A Helical Minibinder Against a BLUF Domain: Side Chains at a Mixed Apolar and Charged Site

The target is a BLUF domain-containing protein from Paracoccaceae; BLUF domains are flavin-binding modules that sense blue light. The site poses a mixed chemical problem. Target residues L64, M68, V77, P78 and I81 offer apolar surface, while R14, R61, D70, D74 and D75 place charges around it, and S65, T69 and S71 add small polar groups. A binder must cover the greasy part without leaving the charges unanswered.

Target sequence: MEHLFTASYRSLARLEHPVDDIAAILTRSQERNRFFGITSLLLFDGRFFLQTIEGPARHVRELLSCIMTDSRHDDVVPFGISDIAERRFPAWQLKLIGPNASAQIAPDLPVMAFTEERLCEVHRSARALARTPVFRTSRRRPGGLI

The starting binder is a 72-residue helical minibinder. Its helix 1 supplies most of the contacts: D6 pairs with target R61, F9 and L13 cover apolar surface, K10 reaches the target's backbone at I81, and R24 pairs with target D74. Helix 2 adds Q39, L46 and D47.

Starting binder sequence: NGEITDEEFKKALIIVFEVMKKARKALANGDEEAFMKVQDLAQAYLDATTKEESEKAKKELLEFLEKIEEAQ

Folding the sequences together gives this model.
Amino acid sequence: MEHLFTASYRSLARLEHPVDDIAAILTRSQERNRFFGITSLLLFDGRFFLQTIEGPARHVRELLSCIMTDSRHDDVVPFGISDIAERRFPAWQLKLIGPNASAQIAPDLPVMAFTEERLCEVHRSARALARTPVFRTSRRRPGGLI
Amino acid sequence: NGEITDEEFKKALIIVFEVMKKARKALANGDEEAFMKVQDLAQAYLDATTKEESEKAKKELLEFLEKIEEAQ
């Protein structure tokens, strides 16, 4: 049975048309990731990418190989590479966190420490953000149904 | 054993990081052919599954990179 593996990187984006290019990345990556059993988180703050990918070791290594040489970014710093016992993002073929949310989660992205501790903090914040309800639509009175 | 270890893969990633910085300089100077060749060689190096395959791919990558640096 194949090991689950994780890898992360931080890179400097080299996109000609960021909105359209990001949309194309999302479309292609979700089908590819579903096919290869990859789940992932991608932050884009408008200048830098931070991505964590996870899945079968063979597929993660192959995808990271493509990422390292992709012309759509440079200064690709790989880190956080290890075996894992279980997925961190089992529901996300690719979860994109756009510039506003990325600035909240990882304002240090341009100068990020490439450590497991900092990476785990970013992961927790991204998961928490995905579950936060909109206050105006979810406000309840005290004593009401929760 | 003859298979690439996780630590050997991580070392290859560090080497490819530095190599791609140099390849990007070639691309900025208009040498798309050199950039694409480095991409192919770097991918072959990272995709190697045996120690022998890895060393051969690494040698080919670094020899080509040396040639494009000498042409500058």
């Amino acid at each position: 049975m194949e090991h689950l593996f994780t890898a992360s990187y931080r890179s400097l984006a080299r996109l000609e048309h960021p909105v359209d290019d990001i949309a194309a990345i999302l479309t292609r990556s979700q089908e590819r990731n579903r096919f290869f059993g990859i789940t992932s988180l991608l932050l884009f703050d408008g200048r830098f990418f931070l991505q964590t990918i996870e899945g079968p070791a063979r597929h993660v290594r192959e995808l990271l190989s493509c990422i390292m040489t992709d012309s759509r970014h440079d200064d690709v710093v790989p880190f956080g590479i290890s075996d894992i016992a279980e997925r961190r993002f089992p529901a996300w073929q690719l979860k994109l966190i756009g510039p506003n949310a990325s600035a909240q989660i990882a304002p240090d992205l341009p100068v990020m420490a490439f450590t497991e501790e900092r990476l785990c903090e970013v992961h927790r914040s991204a998961r928490a953000l995905a579950r936060t309800p909109v206050f105006r639509t979810s406000r309840r009175r005290p004593g009401g149904l929760i | 054993n003859g298979e690439i270890t996780d630590e050997e893969f991580k070392k290859a990633l560090i080497i490819v990081f530095e190599v791609m910085k140099k390849a990007r300089k070639a691309l900025a100077n208009g040498d798309e052919e050199a950039f694409m060749k480095v991409q192919d060689l770097a991918q072959a190096y990272l995709d190697a599954t045996t120690k022998e395959e890895s060393e051969k791919a690494k040698k080919e990558l670094l020899e080509f990179l040396e040639k494009i640096e000498e042409a500058q």

Structures and binding effects alike were computed with a structure prediction model; none was measured. Each trial was compared with the template, the best design so far.

Trial 1. The substitution was F to W at position 9, on helix 1 of the binder. Seemingly, the variant's predicted affinity for the target was far higher than the template's, and W9 was carried forward. F9 had lain against target R61 and L64. W9 kept both, reached I81 as well, and hydrogen-bonded to S65. A plausible reason is that tryptophan offers a larger aromatic surface and, unlike phenylalanine, a polar N–H. The gain came despite the loss of binder R24's hydrogen bonds to the target backbone at S71 and H73.

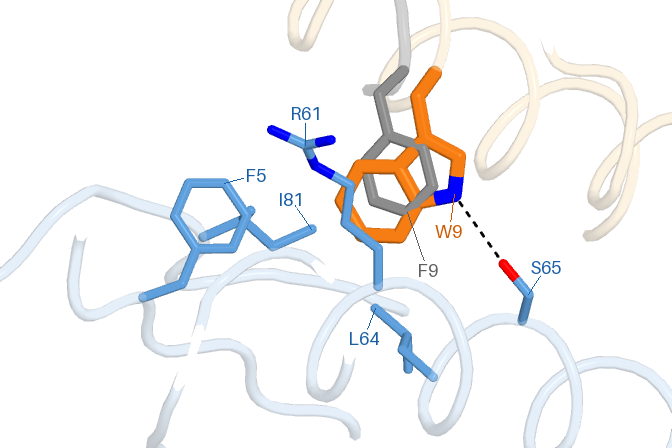
F to W at position 9, with the old side chain gray, the new one orange, and target residues F5, R61, L64, S65 and I81 blue. In every panel, a dashed line is a polar contact in that particular model; the discussion ignores those that don't recur across predictions.

Trial 2. Three helix substitutions were made together: D to N at position 6, K to E at position 10 and A to L at position 42. Variant against template, for predicted binding: a large advantage to the template, which stayed in place. D6 had formed a salt bridge with target R61; N6 kept only a hydrogen bond. K10 had hydrogen-bonded to the backbone of I81, and E10 merely rested against that residue. L42, like A42, made only marginal contact with T69. The lost charge pairing and backbone bond may both have contributed, but the trial cannot separate them.

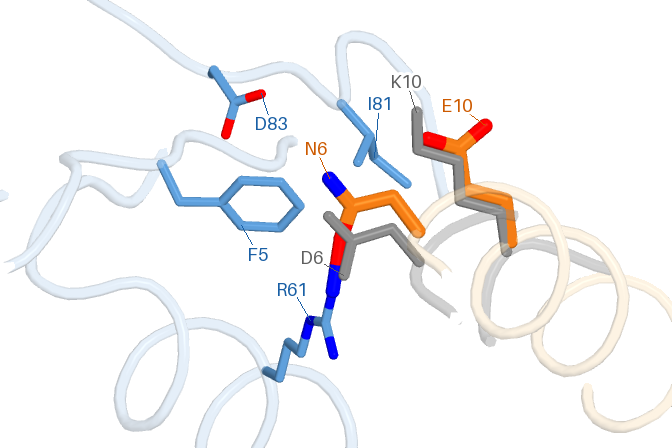
D to N at position 6 and K to E at position 10, shown with target residues F5, R61, I81 and D83.

Trial 3. The substitutions were K to F at position 21, R to A at position 24 and L to E at position 46. Once they were made, the binder was predicted to grip the target far more loosely than the template did, and they were dropped. R24 had paired with target D74, and L46 had covered S65 and M68. The model now placed the binder differently: F21 and A24 met target V19 and its neighbors, and E46 paired with target R34. Removing an arginine and burying a new charge where leucine had sat could both have disfavored the original placement, though their shares are unknown.

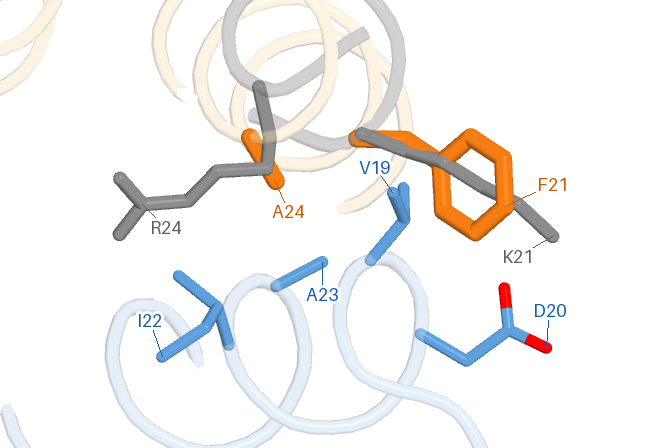
K to F at position 21 and R to A at position 24, with the old binder laid onto the new pose near target residues V19, D20, I22 and A23.

Trial 4. L to F at position 13, M to E at position 20 and L to V at position 46 were combined. With these substitutions, the binder's predicted hold on the target loosened greatly, and the template was kept. L13 had filled the space beside target L64, M68 and P78, L46 had covered S65 and M68, and M20 had touched M68 only lightly. The model gave no reliable placement for the variant, so its new contacts cannot be read, nor can one substitution be blamed.

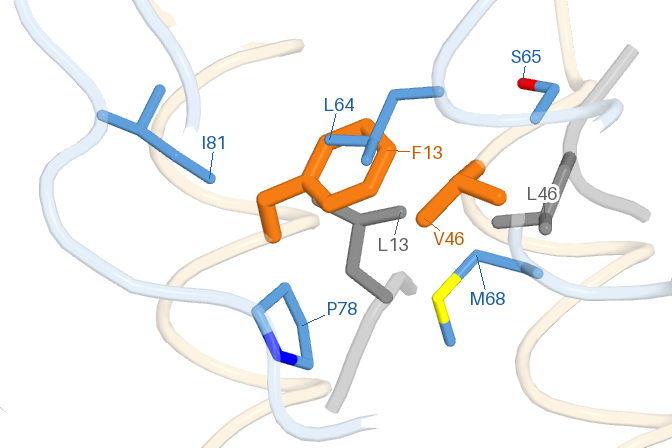
L to F at position 13 and L to V at position 46, shown with target residues L64, S65, M68, P78 and I81.

Trial 5. The substitution was Y to F at position 45, on helix 2. A curator would note that, with F45 in place, the binder plausibly bound the target worse, by a plain predicted margin; Y45 was retained. Neither side chain held a lasting contact with the target. The change removes a hydroxyl group, but the contacts do not explain why that should matter.

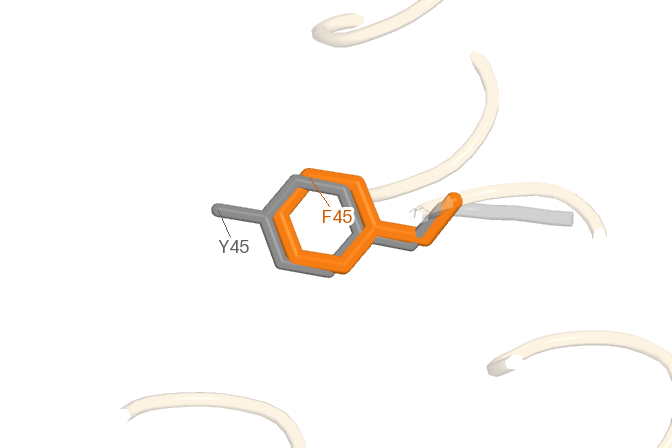
Y to F at position 45, where no target residue lies close enough to be drawn.

Trial 6. The substitution was Q to K at position 43, on helix 2. Binding to the target was examined, and the predicted result was approximate parity with the template, which was not replaced. Q43 had hydrogen-bonded to target T69; K43 instead lay against C66. Binder W9 lost its bond to S65 and K10 its bond to the I81 backbone, while R24 regained backbone bonds at S71 and H73. These exchanges may roughly have balanced.

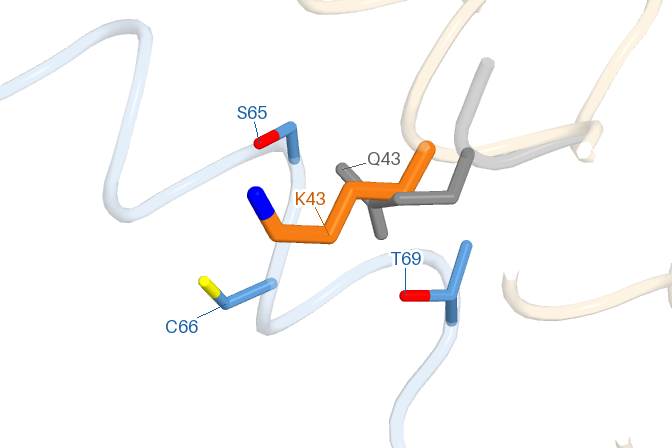
Q to K at position 43, shown with target residues S65, C66 and T69.

Trial 7. L to N at position 13, on helix 1, was tested alone. Seemingly, the variant's predicted affinity was far lower than the template's, so L13 stayed. The leucine had sat against target L64, M68 and P78. Asparagine is polar and poorly suited to such apolar surroundings, a likely reason that the model no longer found a dependable placement.

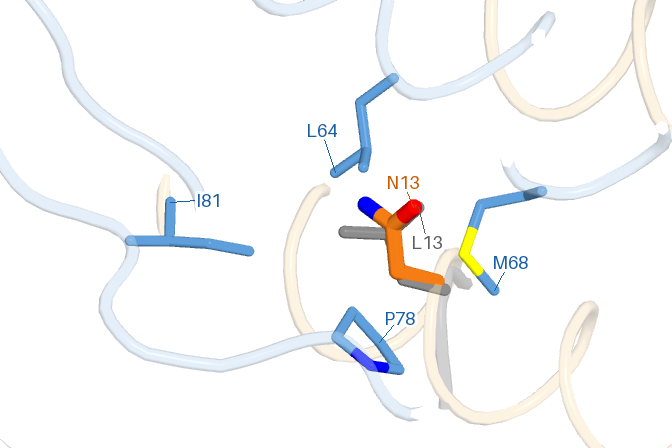
L to N at position 13, shown with target residues L64, M68, P78 and I81.

Trial 8. K to L at position 10, one turn of helix 1 from D6, was also tested alone. Variant against template, for predicted binding: a large advantage to the template, and K10 was kept. Lysine had both lain against target I81 and hydrogen-bonded to its backbone. Leucine can offer apolar contact but no side-chain hydrogen bond, which may be why the placement became unreliable.

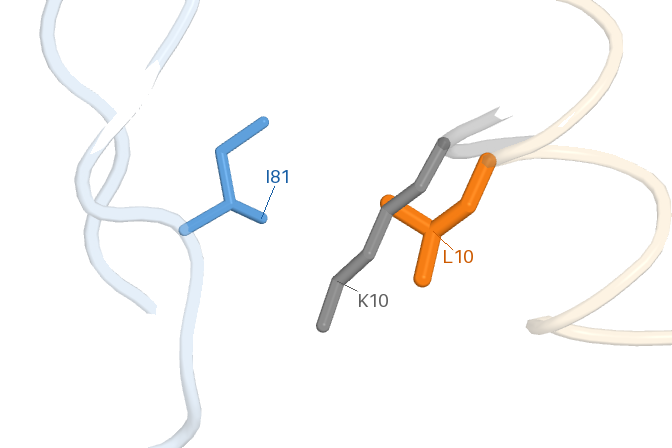
K to L at position 10, shown with target residue I81.

Trial 9. The substitution was R to Q at position 24, toward the end of helix 1. Once it was made, the binder was predicted to grip the target more loosely than the template did, by a plain margin, and R24 was retained. R24 had formed a salt bridge with target D74, although it also sat near the like-charged R14. Q24 hydrogen-bonded to the backbone of S71 and H73 and still touched D74, but it carries no charge with which to pair. That loss is the likeliest reason.

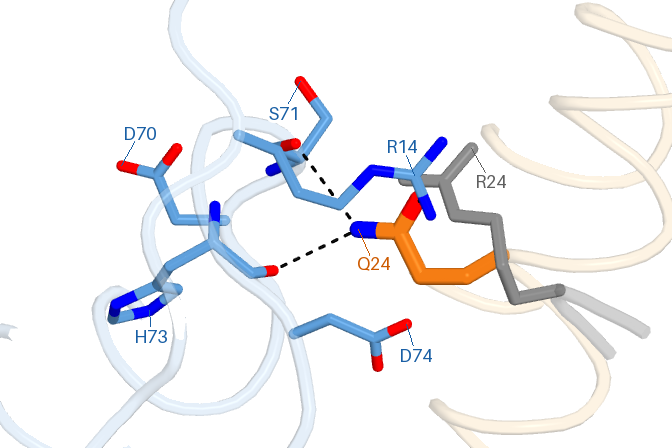
R to Q at position 24, with the old binder laid onto the new pose near target residues R14, D70, S71, H73 and D74.

Trial 10. L to I at position 13, V to I at position 16 and F to Q at position 17 were made together on helix 1. With them, the binder's predicted hold on the target loosened, plainly but not drastically; the template remained. I13 kept the contacts of L13 with target L64, M68 and P78, while I16 met M68 less fully than V16 had. F17 had lain against D75, V76 and V77; Q17 reached only P78. Loss of aromatic surface at position 17 is a reasonable suspect, not a proven one.

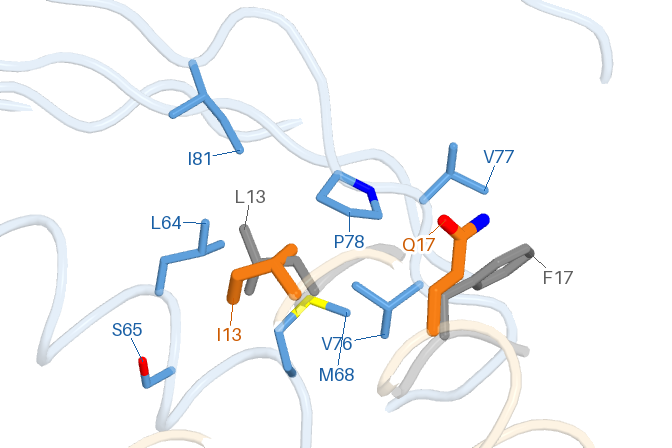
L to I at position 13 and F to Q at position 17, shown with target residues L64, S65, M68, V76, V77, P78 and I81.

Trial 11. This trial combined L to I at position 13, F to E at position 17 and A to K at position 42. A curator would note that, with all three in place, the binder plausibly bound the target much worse, according to the prediction, and none was carried forward. F17 had faced target D75 as well as V76 and V77, so a glutamate there would bring negative charge toward an aspartate. That may have hurt, but the placement was unreliable and the three effects remain mixed.

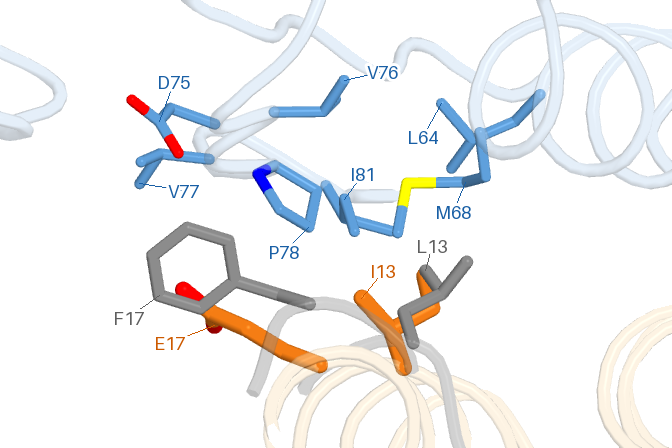
L to I at position 13 and F to E at position 17, shown with target residues L64, M68, D75, V76, V77, P78 and I81.

Trial 12. The substitutions were K to R at position 10, K to G at position 21 and L to V at position 46. Binding to the target was examined, and the predicted result was a large loss relative to the template, which stood. R10 preserved the positive charge of K10, V46 was smaller than the leucine that had covered S65 and M68, and G21 replaced a lysine that only grazed D75. Glycine also tends to loosen helices. With no trustworthy placement, the cause cannot be assigned.

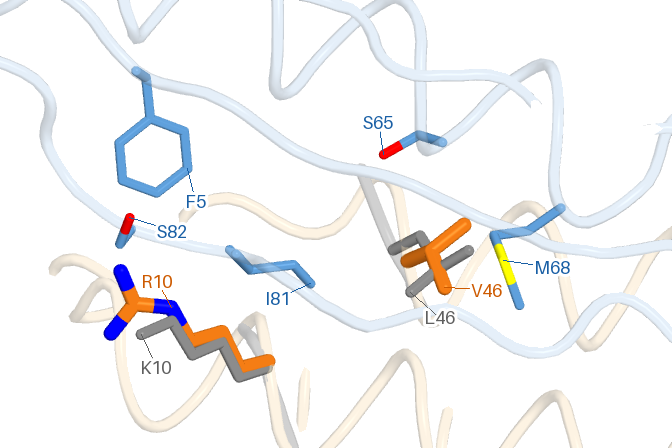
K to R at position 10 and L to V at position 46, shown with target residues F5, S65, M68, I81 and S82.

Trial 13. K to S at position 10 was tested alone. Seemingly, the variant's predicted affinity was far lower than the template's, and K10 was again kept. S10 made no lasting contact with the target, whereas K10 had touched I81 and bonded to its backbone. Serine is polar but short, so insufficient reach is a plausible reason.

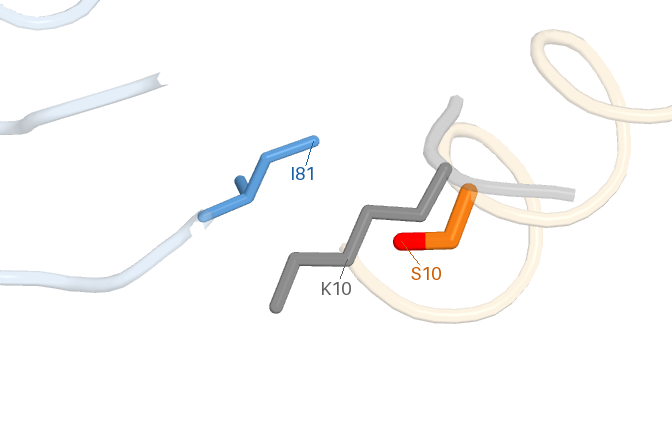
K to S at position 10, shown with target residue I81.

Trial 14. The substitution was Q to T at position 43, on helix 2. Variant against template, for predicted binding: a large advantage to the template, so Q43 stayed. T43 still hydrogen-bonded to target T69, and binder D47 gained a bond to S65 as W9 lost one. These contacts do not account for so large a drop.

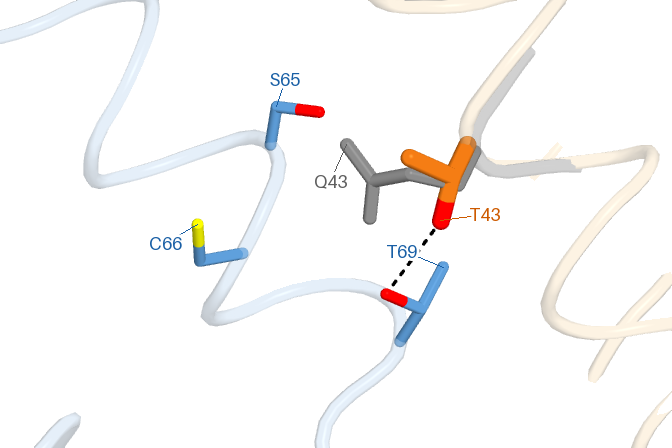
Q to T at position 43, shown with target residues S65, C66 and T69.

Trial 15. K to P at position 10, L to Y at position 13 and V to A at position 16 were combined. Once they were made, the binder was predicted to grip the target far more loosely than the template did, and the template was retained. All three lie on helix 1, where proline commonly disrupts helical structure; that may have contributed. Y13 and A16 also altered the surface facing M68, and no dependable placement emerged to separate the effects.

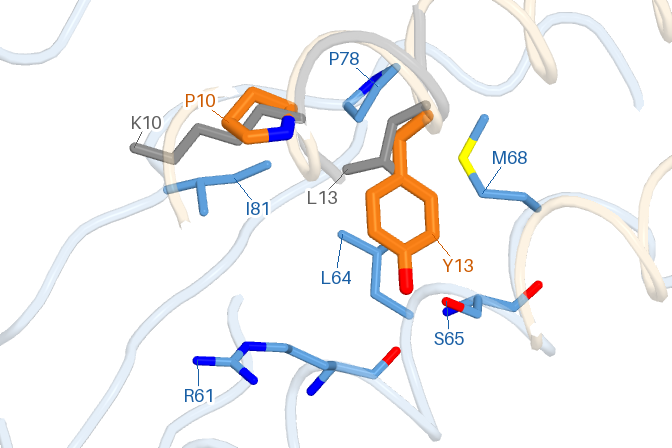
K to P at position 10 and L to Y at position 13, with the variant laid onto the earlier design's pose near target residues R61, L64, S65, M68, P78 and I81.

Trial 16. The substitution was R to Y at position 24. With it, the binder's predicted hold on the target loosened greatly, and R24 was kept. Y24 turned to target V19, I22, L96 and P99 as the whole binder shifted. The salt bridge with D74 was gone, as were the contacts of binder L13 with P78 and F17 with D75. Tyrosine cannot replace arginine's positive charge, a likely part of the reason.

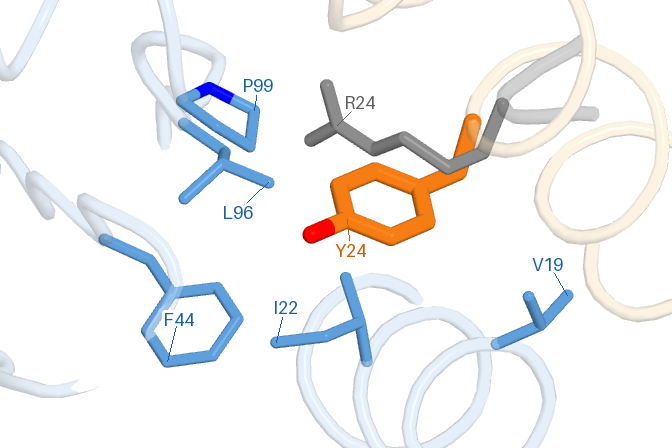
R to Y at position 24, with the old binder laid onto the new pose near target residues V19, I22, F44, L96 and P99.

Trial 17. Q to K at position 43, Y to F at position 45 and E to L at position 69, on helix 3, were made together. A curator would note that, with all three in place, the binder plausibly bound the target better, by a plain predicted margin, and the trio was carried forward. K43 lay against target C66, and D47 gained a hydrogen bond to S65 as W9 lost its own. Neither F45 nor L69 touched the target steadily. K43 alone had brought parity and F45 alone a loss, so the gain arose from L69 or from the combination; the contacts do not say which.

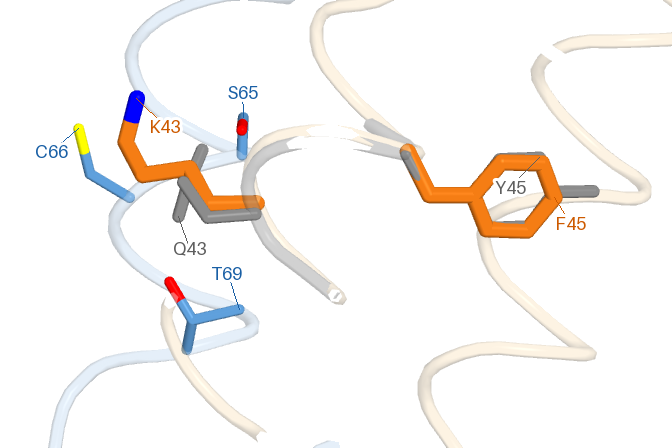
Q to K at position 43 and Y to F at position 45, shown with target residues S65, C66 and T69.

The variant from trial 17 was the overall best, predicted to bind far better than the starting design. It carries W9, K43, F45 and L69.

Final binder sequence: NGEITDEEWKKALIIVFEVMKKARKALANGDEEAFMKVQDLAKAFLDATTKEESEKAKKELLEFLEKILEAQ

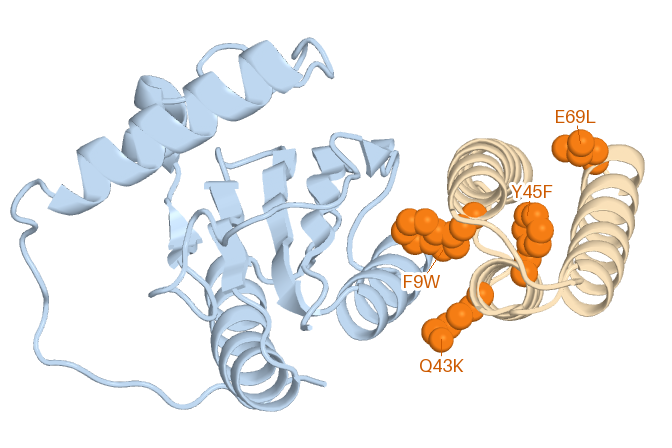
The whole final complex, with the target pale blue, the binder pale orange, and the side chains that differ from the start shown as orange spheres.

What this target wants from a binder, as far as the predictions favor anything, is a helix that is apolar at its center and charged at chosen points. At position 9 they favor tryptophan, a broad aromatic beside target R61, L64 and I81. Its bond to S65 seems dispensable, since the final design lacks it. At position 10 they favor lysine, long enough to touch I81 and able to bond to its backbone; leucine and serine each failed alone, and arginine, glutamate and proline appeared only in losing combinations.

Position 13 favors leucine against L64, M68 and P78. Asparagine there is best avoided, while isoleucine, phenylalanine and tyrosine were never tested alone. Position 24 favors arginine, opposite D74: glutamine cost something and tyrosine much more. Keeping D6 near R61, F17 near V76 and V77, and L46 over S65 and M68 also looks prudent, though changes at those positions were tested only in groups.

On helix 2, position 43 tolerates lysine but not threonine, for reasons the contacts leave open. Positions 45 and 69 are a reminder that residues away from the interface can matter, and that a substitution unfavorable alone may still belong to a better combination.